A phenylalanine sits on a strand of the target, a DUF960 family protein from Macrococcus, with an acidic loop on one side and a patch of aromatic and aliphatic side chains on the other. The binder is a nanobody modelled across this site.

The target sequence: MTKMKAPERYITRGIQGNLSPHLQQILFSLVDTRDNDAEKNGQKADYLSVFHIKRKDKRHIQIKMLQEQPPYNLKYMIQSIEDFKKSKVYVVREDDIDPFYIMLLPTEY

The starting nanobody: DVQLQESGGGLVQAGGSLRLSCAASGSLSSFASVGWWRQAPGKEREFVARILRYGVIELADSVKGRFTISIDSAENTLALQMNRLKPEDTAVYYCFASGNRGYWGQGTQVTVSS

Predicted complex (target, then binder):
């Protein structure tokens, strides 16, 4: 019996130096949720997800998740005091025979 | 329709080095990943090393610190530098390029004598 395996998740050096593992996990989880929701509706989400990360106050970070096709724009609020150096992040799904995700900075795209 | 051709295999003593090269008929940068897999006699083909899109490199644990993978953009070739070779590295090494489908080279034999 072949077990199903979740796609592998990769980050670039730019992400490693600029975004905490905690925030990385949150962004990947949001991509998983969006992709699962699309699949349940018989749809395929865009391969490119664009995240904007903004500190709203001392304890809260807003994460806005965008895609173009189909249009998708959701905002999430998380409780976190952690620092972050970059406010815009991409996640790309590679739809090859062994699919995977790569998280990267726009300057690395 | 991409063609991949490996070169650089051969016989080498343990502790030695070899450099494998893979020439491609299409741009290697167009793939989600390009890399190397190997198959020893009586074993399943196993992952060795790859370069993912945006410059992400992945190496199998058994070769970390000994093998280096790179692309020569000018020559459109994928290279695998293998140092401190061990008898257990003996295998046929395959170049692989992946995107919406997979492309395999014909393979090149690497034999490491003790």
């Amino acid at each position: 019996m072949t077990k199903m395996k979740a796609p592998e998740r990769y980050i670039t050096r730019g992400i490693q130096g600029n975004l905490s593992p905690h925030l990385q996990q949150i962004l990947f989880s949001l991509v998983d949720t969006r992709d699962n929701d699309a699949e349940k509706n018989g749809q395929k989400a865009d391969y490119l997800s664009v995240f904007h990360i903004k500190r709203k106050d001392k304890r809260h970070i807003q994460i806005k998740m965008l895609q173009e096709q189909p249009p998708y724009n959701l905002k999430y609020m998380i409780q976190s005091i952690e620092d972050f150096k970059k406010s815009k992040v991409y996640v790309v799904r590679e739809d090859d025979i062994d699919p995977f995700y790569i998280m990267l900075l726009p300057t690395e795209y | 329709d991409v063609q991949l051709q490996e070169s650089g295999g051969g016989l080498v003593q343990a502790g030695g080095s070899l450099r494998l090269s893979c020439a491609a008929s299409g741009s290697l940068s167009s793939f989600a990943s390009v890399g190397w897999w190997r198959q020893a006699p009586g074993k399943e083909r196993e992952f060795v090393a790859r370069i993912l899109r945006y410059g992400v490199i992945e190496l199998a644990d058994s070769v970390k610190g000994r093998f280096t993978i790179s692309i020569d953009s000018a020559e459109n070739t994928l290279a695998l530098q293998m140092n401190r070779l061990k008898p257990e590295d003996t295998a046929v090494y395959y170049c692989f390029a992946s995107g919406n489908r997979g492309y395999w080279g014909q393979g090149t034999q690497v034999t490491v004598s003790s």

Every structure and binding effect here comes from computation, not measurement. Residues are numbered sequentially along each chain, not by an antibody scheme. Each mutant is built from and compared with the reference, the best design so far.

What happens with R50S in the nanobody's CDR2 and G99R in its CDR3? Predicted binding is weaker. In the reference, Arg50 hydrogen-bonds to target Tyr10, and the backbone of Gly99 pairs with that of target Ile97. The mutant cannot be placed reliably. Serine may be too short, or arginine too bulky for a close backbone approach.

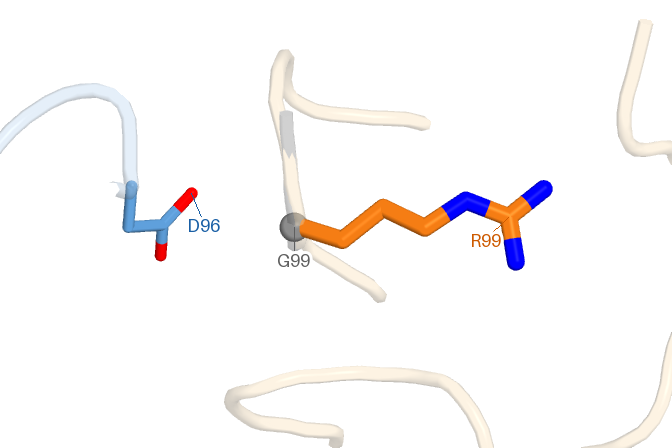
G99R near target Asp96, with the old residue in gray, the new in orange and the target in blue. The close-ups each come from a single predicted structure, whose polar contacts are dashed; some don't hold up in repeat predictions, and the text doesn't count them.

How about S33R in CDR1 with F96Y in CDR3? The pair is predicted to be helpful, and both swaps enter the reference. Ser33 only grazes target Asp96, whereas Arg33 forms salt bridges with target Asp95 and Asp98, hydrogen-bonds to the Asp98 backbone and rests against Phe100. Binder residue 96 just brushes target Ile97 either way. A long, positive side chain plausibly suits the acidic loop, though neither swap is tested alone.

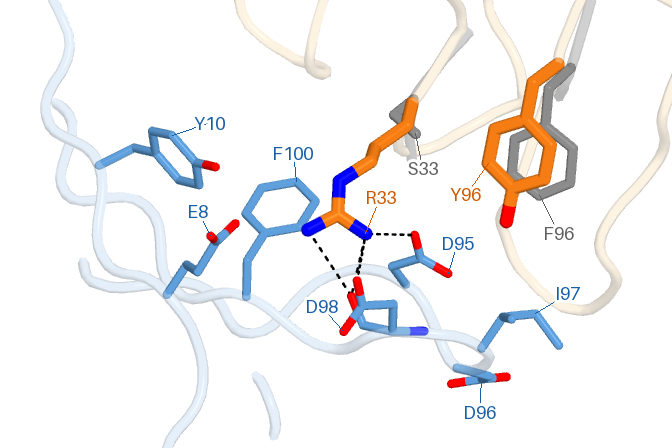
S33R and F96Y with target Asp95, Asp96, Ile97, Asp98 and Phe100.

What does Y54Q do in CDR2? It makes a poorer predicted binder. Glutamine keeps the tyrosine's hydrogen bond to target Glu94 and its contact with Ile102, but loses Leu104 and Tyr109. That suggests the ring's broad, nonpolar surface is what this patch rewards.

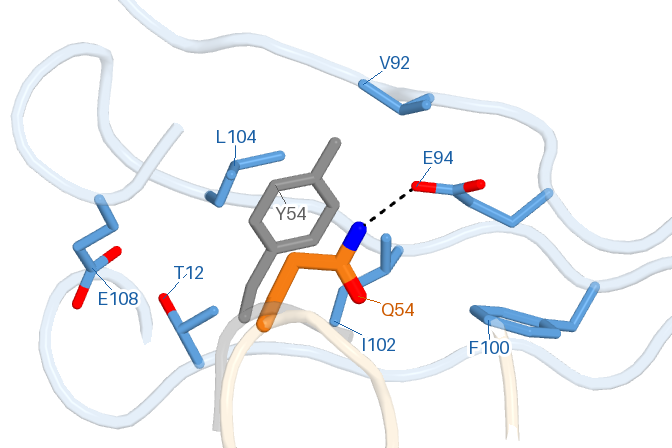
Y54Q among target Glu94, Ile102 and Leu104.

And A32R in CDR1 together with Y54F? Predicted binding is improved, and both are carried forward. Ala32 merely touches target Glu94, while Arg32 makes a salt bridge with it. Phe54 gives up the hydrogen bond to Glu94 but adds target Val92 to its contacts with Ile102, Leu104 and Tyr109. Binder Arg33 also shifts its salt bridging from target Asp95 and Asp98 to Asp96. The gain could come from charge, packing or both.

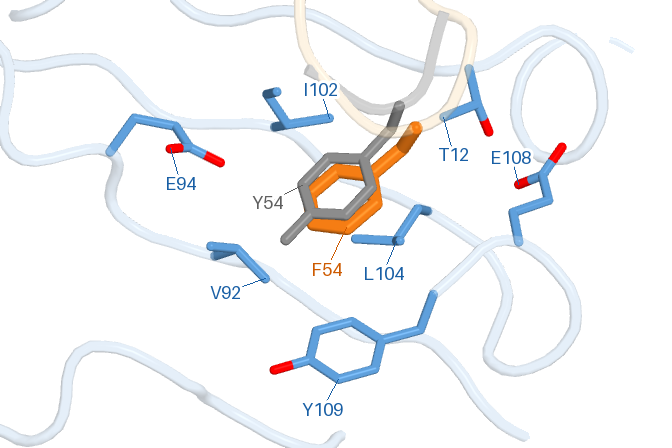
Y54F with target Val92, Glu94, Ile102, Leu104 and Tyr109.

How does CDR3 respond to S98Y and G99S? They are predicted to destabilize the complex severely. Ser98 and Gly99 both hydrogen-bond to target Asp96 in the reference, and the glycine also bonds to the Ile97 backbone. The mutant finds no dependable position, perhaps because larger side chains hold the two loops apart.

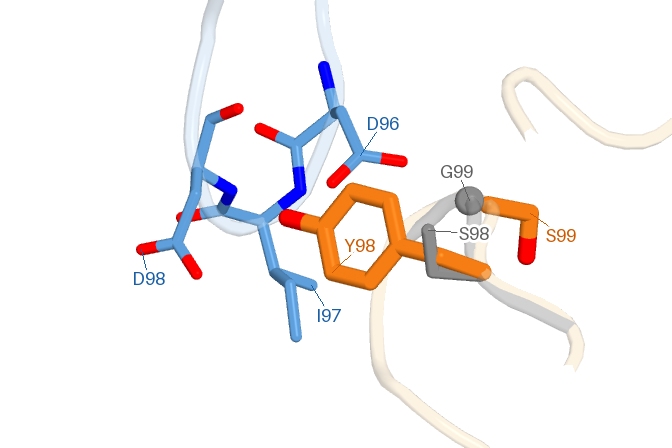
S98Y and G99S, overlaid on the reference pose, beside target Asp96, Ile97 and Asp98.

What if F54H changes the ring in CDR2? Predicted binding is far weaker. Phe54 lies against target Val92, Ile102, Leu104 and Tyr109, and with histidine no convincing complex emerges. A smaller, more polar ring probably matches that greasy surface badly.

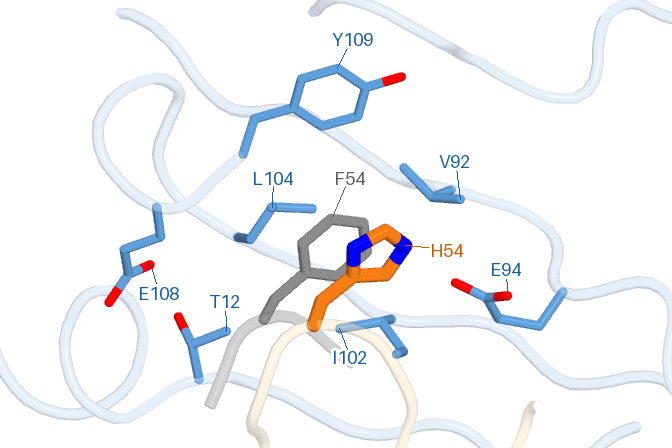
F54H, overlaid on the reference pose, among target Val92, Ile102, Leu104 and Tyr109.

What comes of F54N combined with G102R in CDR3? This is a much poorer predicted binder, with no trustworthy placement. Binder Gly102 only skims target Ile97, while Phe54 covers the hydrophobic patch. A penalty for small, polar asparagine would fit the glutamine and histidine results, but the new arginine may contribute.

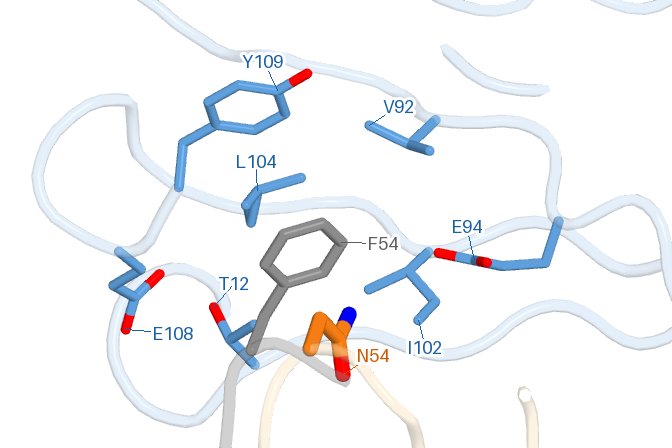
F54N, set on the reference pose, near target Val92, Ile102, Leu104 and Tyr109.

Where do R33D in CDR1 and L52A in CDR2 lead? Predicted binding is sharply reduced. Arg33 pairs with target Glu8 and Asp96, and Leu52 nestles against target Tyr10, Phe100 and Ile102. The mutant's pose is too uncertain to read, but aspartate would be expected to repel those acids, and alanine to leave a gap.

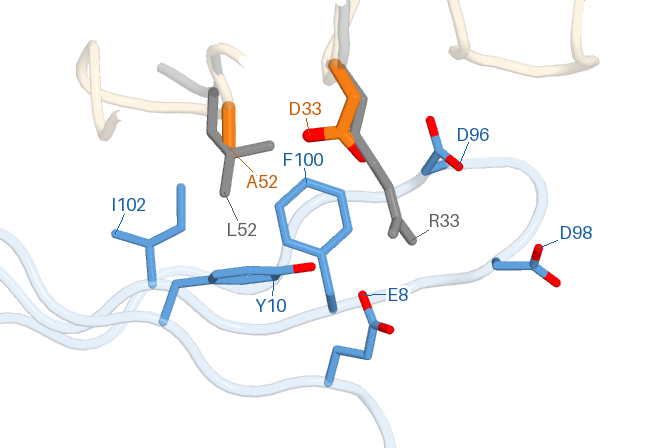
R33D and L52A, overlaid on the reference pose, with target Glu8, Tyr10, Asp96 and Phe100.

What about L52G on its own? It is predicted to be very harmful, leaving no well-defined binding mode. Glycine removes the side chain that meets target Tyr10, Phe100 and Ile102. Lost packing is a likely cause, and a floppier CDR2 could add to it.

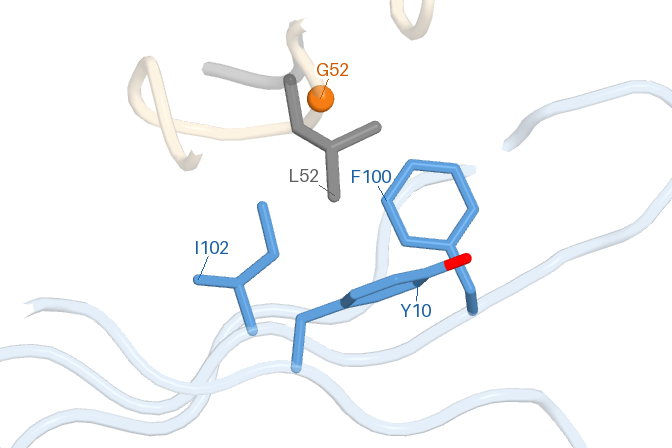
L52G, set on the reference pose, beside target Tyr10, Phe100 and Ile102.

Further along CDR2, what is the effect of V56S? Predicted binding is greatly reduced. Val56 leans on target Tyr10 and Thr12, and the serine mutant cannot be positioned with confidence. Valine's methyl groups seem to offer a nonpolar contact that a hydroxyl cannot replace.

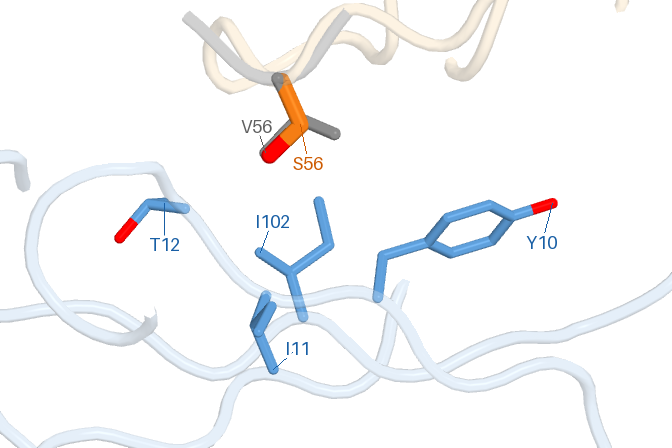
V56S, overlaid on the reference pose, near target Tyr10, Ile11 and Thr12.

How do R53K in CDR2 and Y96S in CDR3 fare? They are predicted to destabilize the complex. Lys53 keeps the arginine's salt bridge and packing with target Glu94, while Ser96 loses only a faint touch on target Ile97. These small changes do not clearly explain the result.

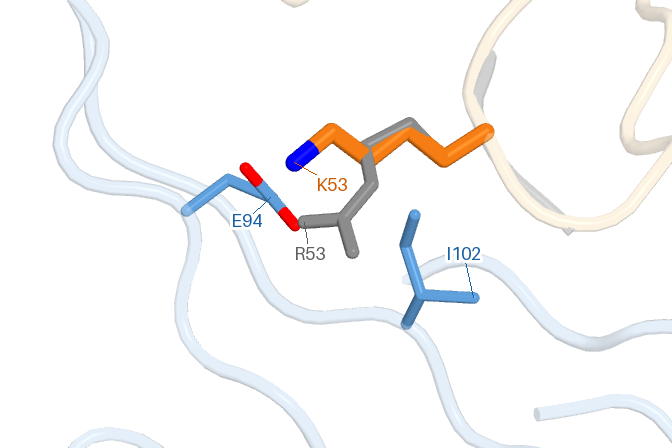
R53K beside target Glu94 and Ile102.

What follows from R32I in CDR1 with G102V in CDR3? The mutant is a far poorer predicted binder. Ile32 still touches target Glu94, Asp96 and Phe100, but cannot form the arginine's salt bridge. Binder Arg33 and Arg50 also lose their bridges to target Glu8, while Val102 stays as peripheral as the glycine. Lost charge pairing is a plausible cause, although the swaps are not separated.

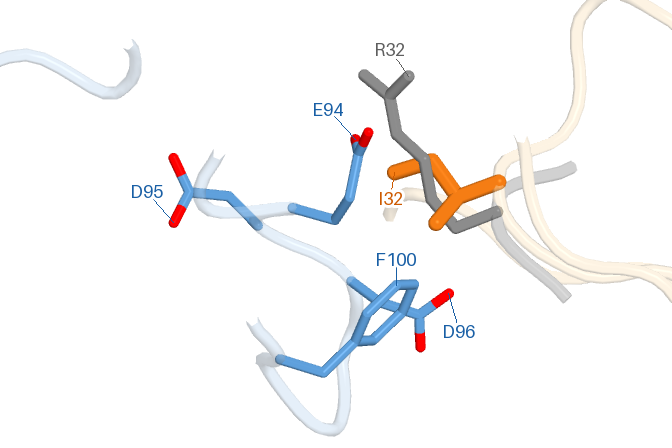
R32I with target Glu94, Asp95, Asp96 and Phe100.

What does E58D, at the end of CDR2, bring? Predicted binding is stronger, and the mutant becomes the reference. Glu58 hardly meets target Tyr10, whereas the shorter Asp58 settles against it with the same charge. A snugger fit may be the reason, even though binder Arg33 loses its salt bridge to target Glu8.

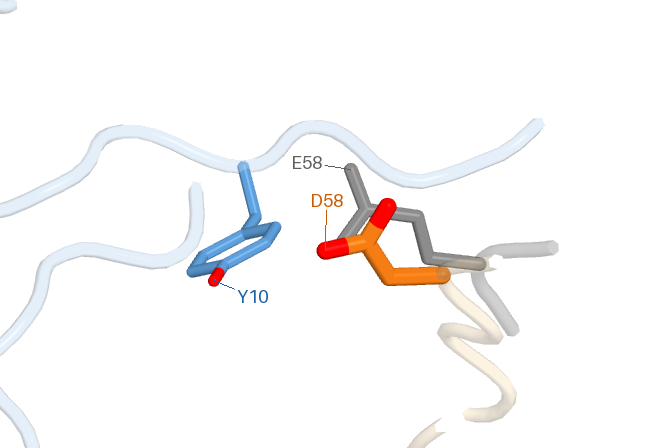
E58D next to target Tyr10.

What if R32K and R53T change CDR1 and CDR2 at once? Together they are predicted to be harmful. Both arginines form salt bridges with target Glu94. Lys32 preserves its bridge, but Thr53 offers a neutral hydrogen bond instead. Less positive charge around that glutamate may be the cost, though the lysine could share the blame.

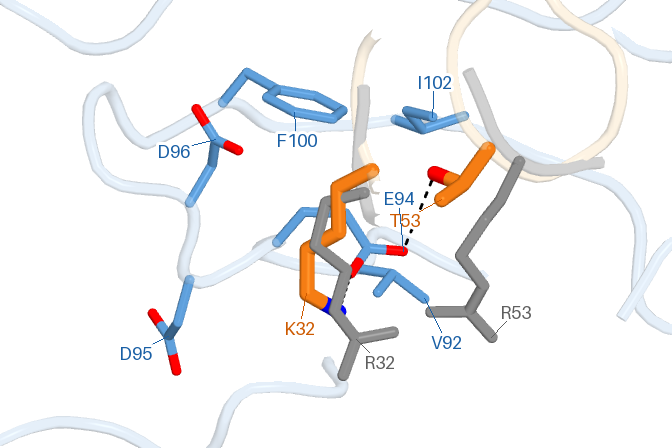
R32K and R53T around target Glu94, Asp96 and Phe100.

How does CDR2 take L52I with F54Y? Predicted binding is reduced. Ile52 keeps the leucine's contacts with target Tyr10 and Phe100 and adds Ile102. Tyr54 loses target Val92 without regaining its earlier hydrogen bond to Glu94. The extra hydroxyl may sit awkwardly, or isoleucine's branching may suit the loop less well.

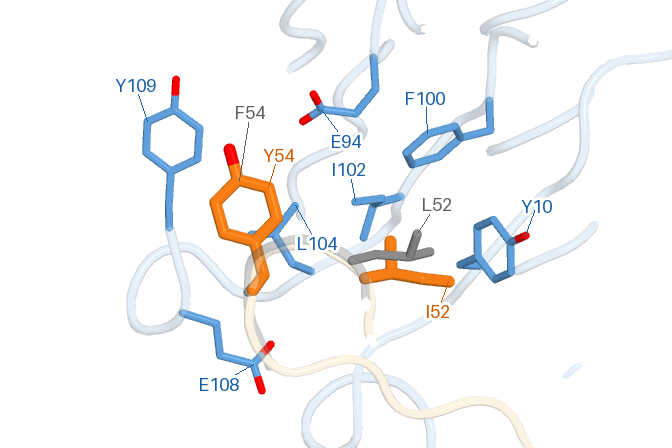
L52I and F54Y with target Tyr10, Phe100, Ile102, Leu104 and Tyr109.

What does R101P do in CDR3? It is predicted to destabilize the complex greatly. Both arginine and proline only graze target Ile97, but the mutant loses the backbone hydrogen bond from binder Gly99 to Ile97, along with the packing of binder Arg32 against target Asp96 and Phe100. Proline's constrained backbone probably reshapes the loop, so even a marginal residue can disturb the interface.

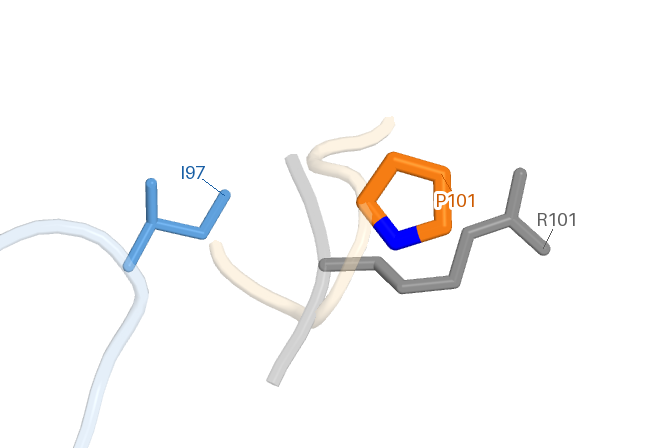
R101P beside target Ile97.

And R53K alone? Predicted binding is weaker. Lysine again keeps the salt bridge and packing with target Glu94, so the contacts give no clear explanation. Arginine's flat guanidinium group may simply offer better hydrogen-bonding geometry.

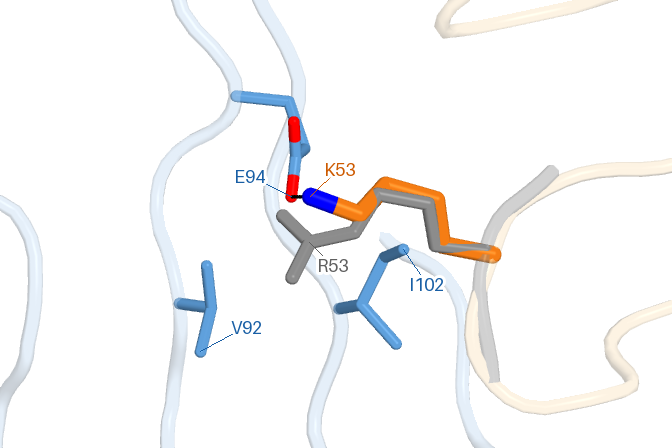
R53K with target Val92, Glu94 and Ile102.

The best design overall carries A32R, S33R, Y54F, E58D and F96Y. It is a far better predicted binder than the starting nanobody, and its interface is modelled with moderate confidence.

Its sequence: DVQLQESGGGLVQAGGSLRLSCAASGSLSSFRRVGWWRQAPGKEREFVARILRFGVIDLADSVKGRFTISIDSAENTLALQMNRLKPEDTAVYYCYASGNRGYWGQGTQVTVSS

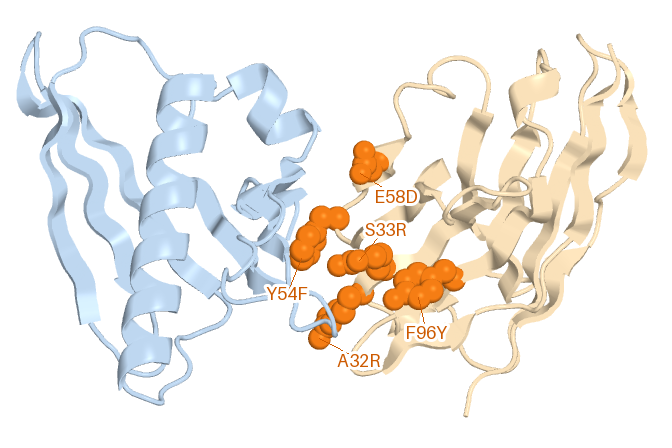
The whole final complex, with the target in pale blue, the binder in pale orange and side chains that differ from the start as orange spheres.

So what does this target want? The predictions favor positive charge facing its acids: binder Arg32 and Arg53 at target Glu94, Arg33 at the loop around Asp96, and Arg50 at Glu8 and Tyr10. At position 53, arginine is preferred even over lysine. The evidence for the other arginines comes from paired swaps.

Along the strands, they favor nonpolar packing from CDR2: binder Phe54 on target Val92, Ile102, Leu104 and Tyr109, Leu52 against Tyr10 and Phe100, and Val56 against Tyr10 and Thr12. Nearby, the short Asp58 also fits against Tyr10. In CDR3, they favor keeping the small Ser98 and Gly99, which hydrogen-bond to the target's loop.

The changes to avoid, by these predictions, are small or polar replacements at binder positions 52, 54 and 56, loss of the interface arginines, added bulk at 98 and 99, and proline at 101.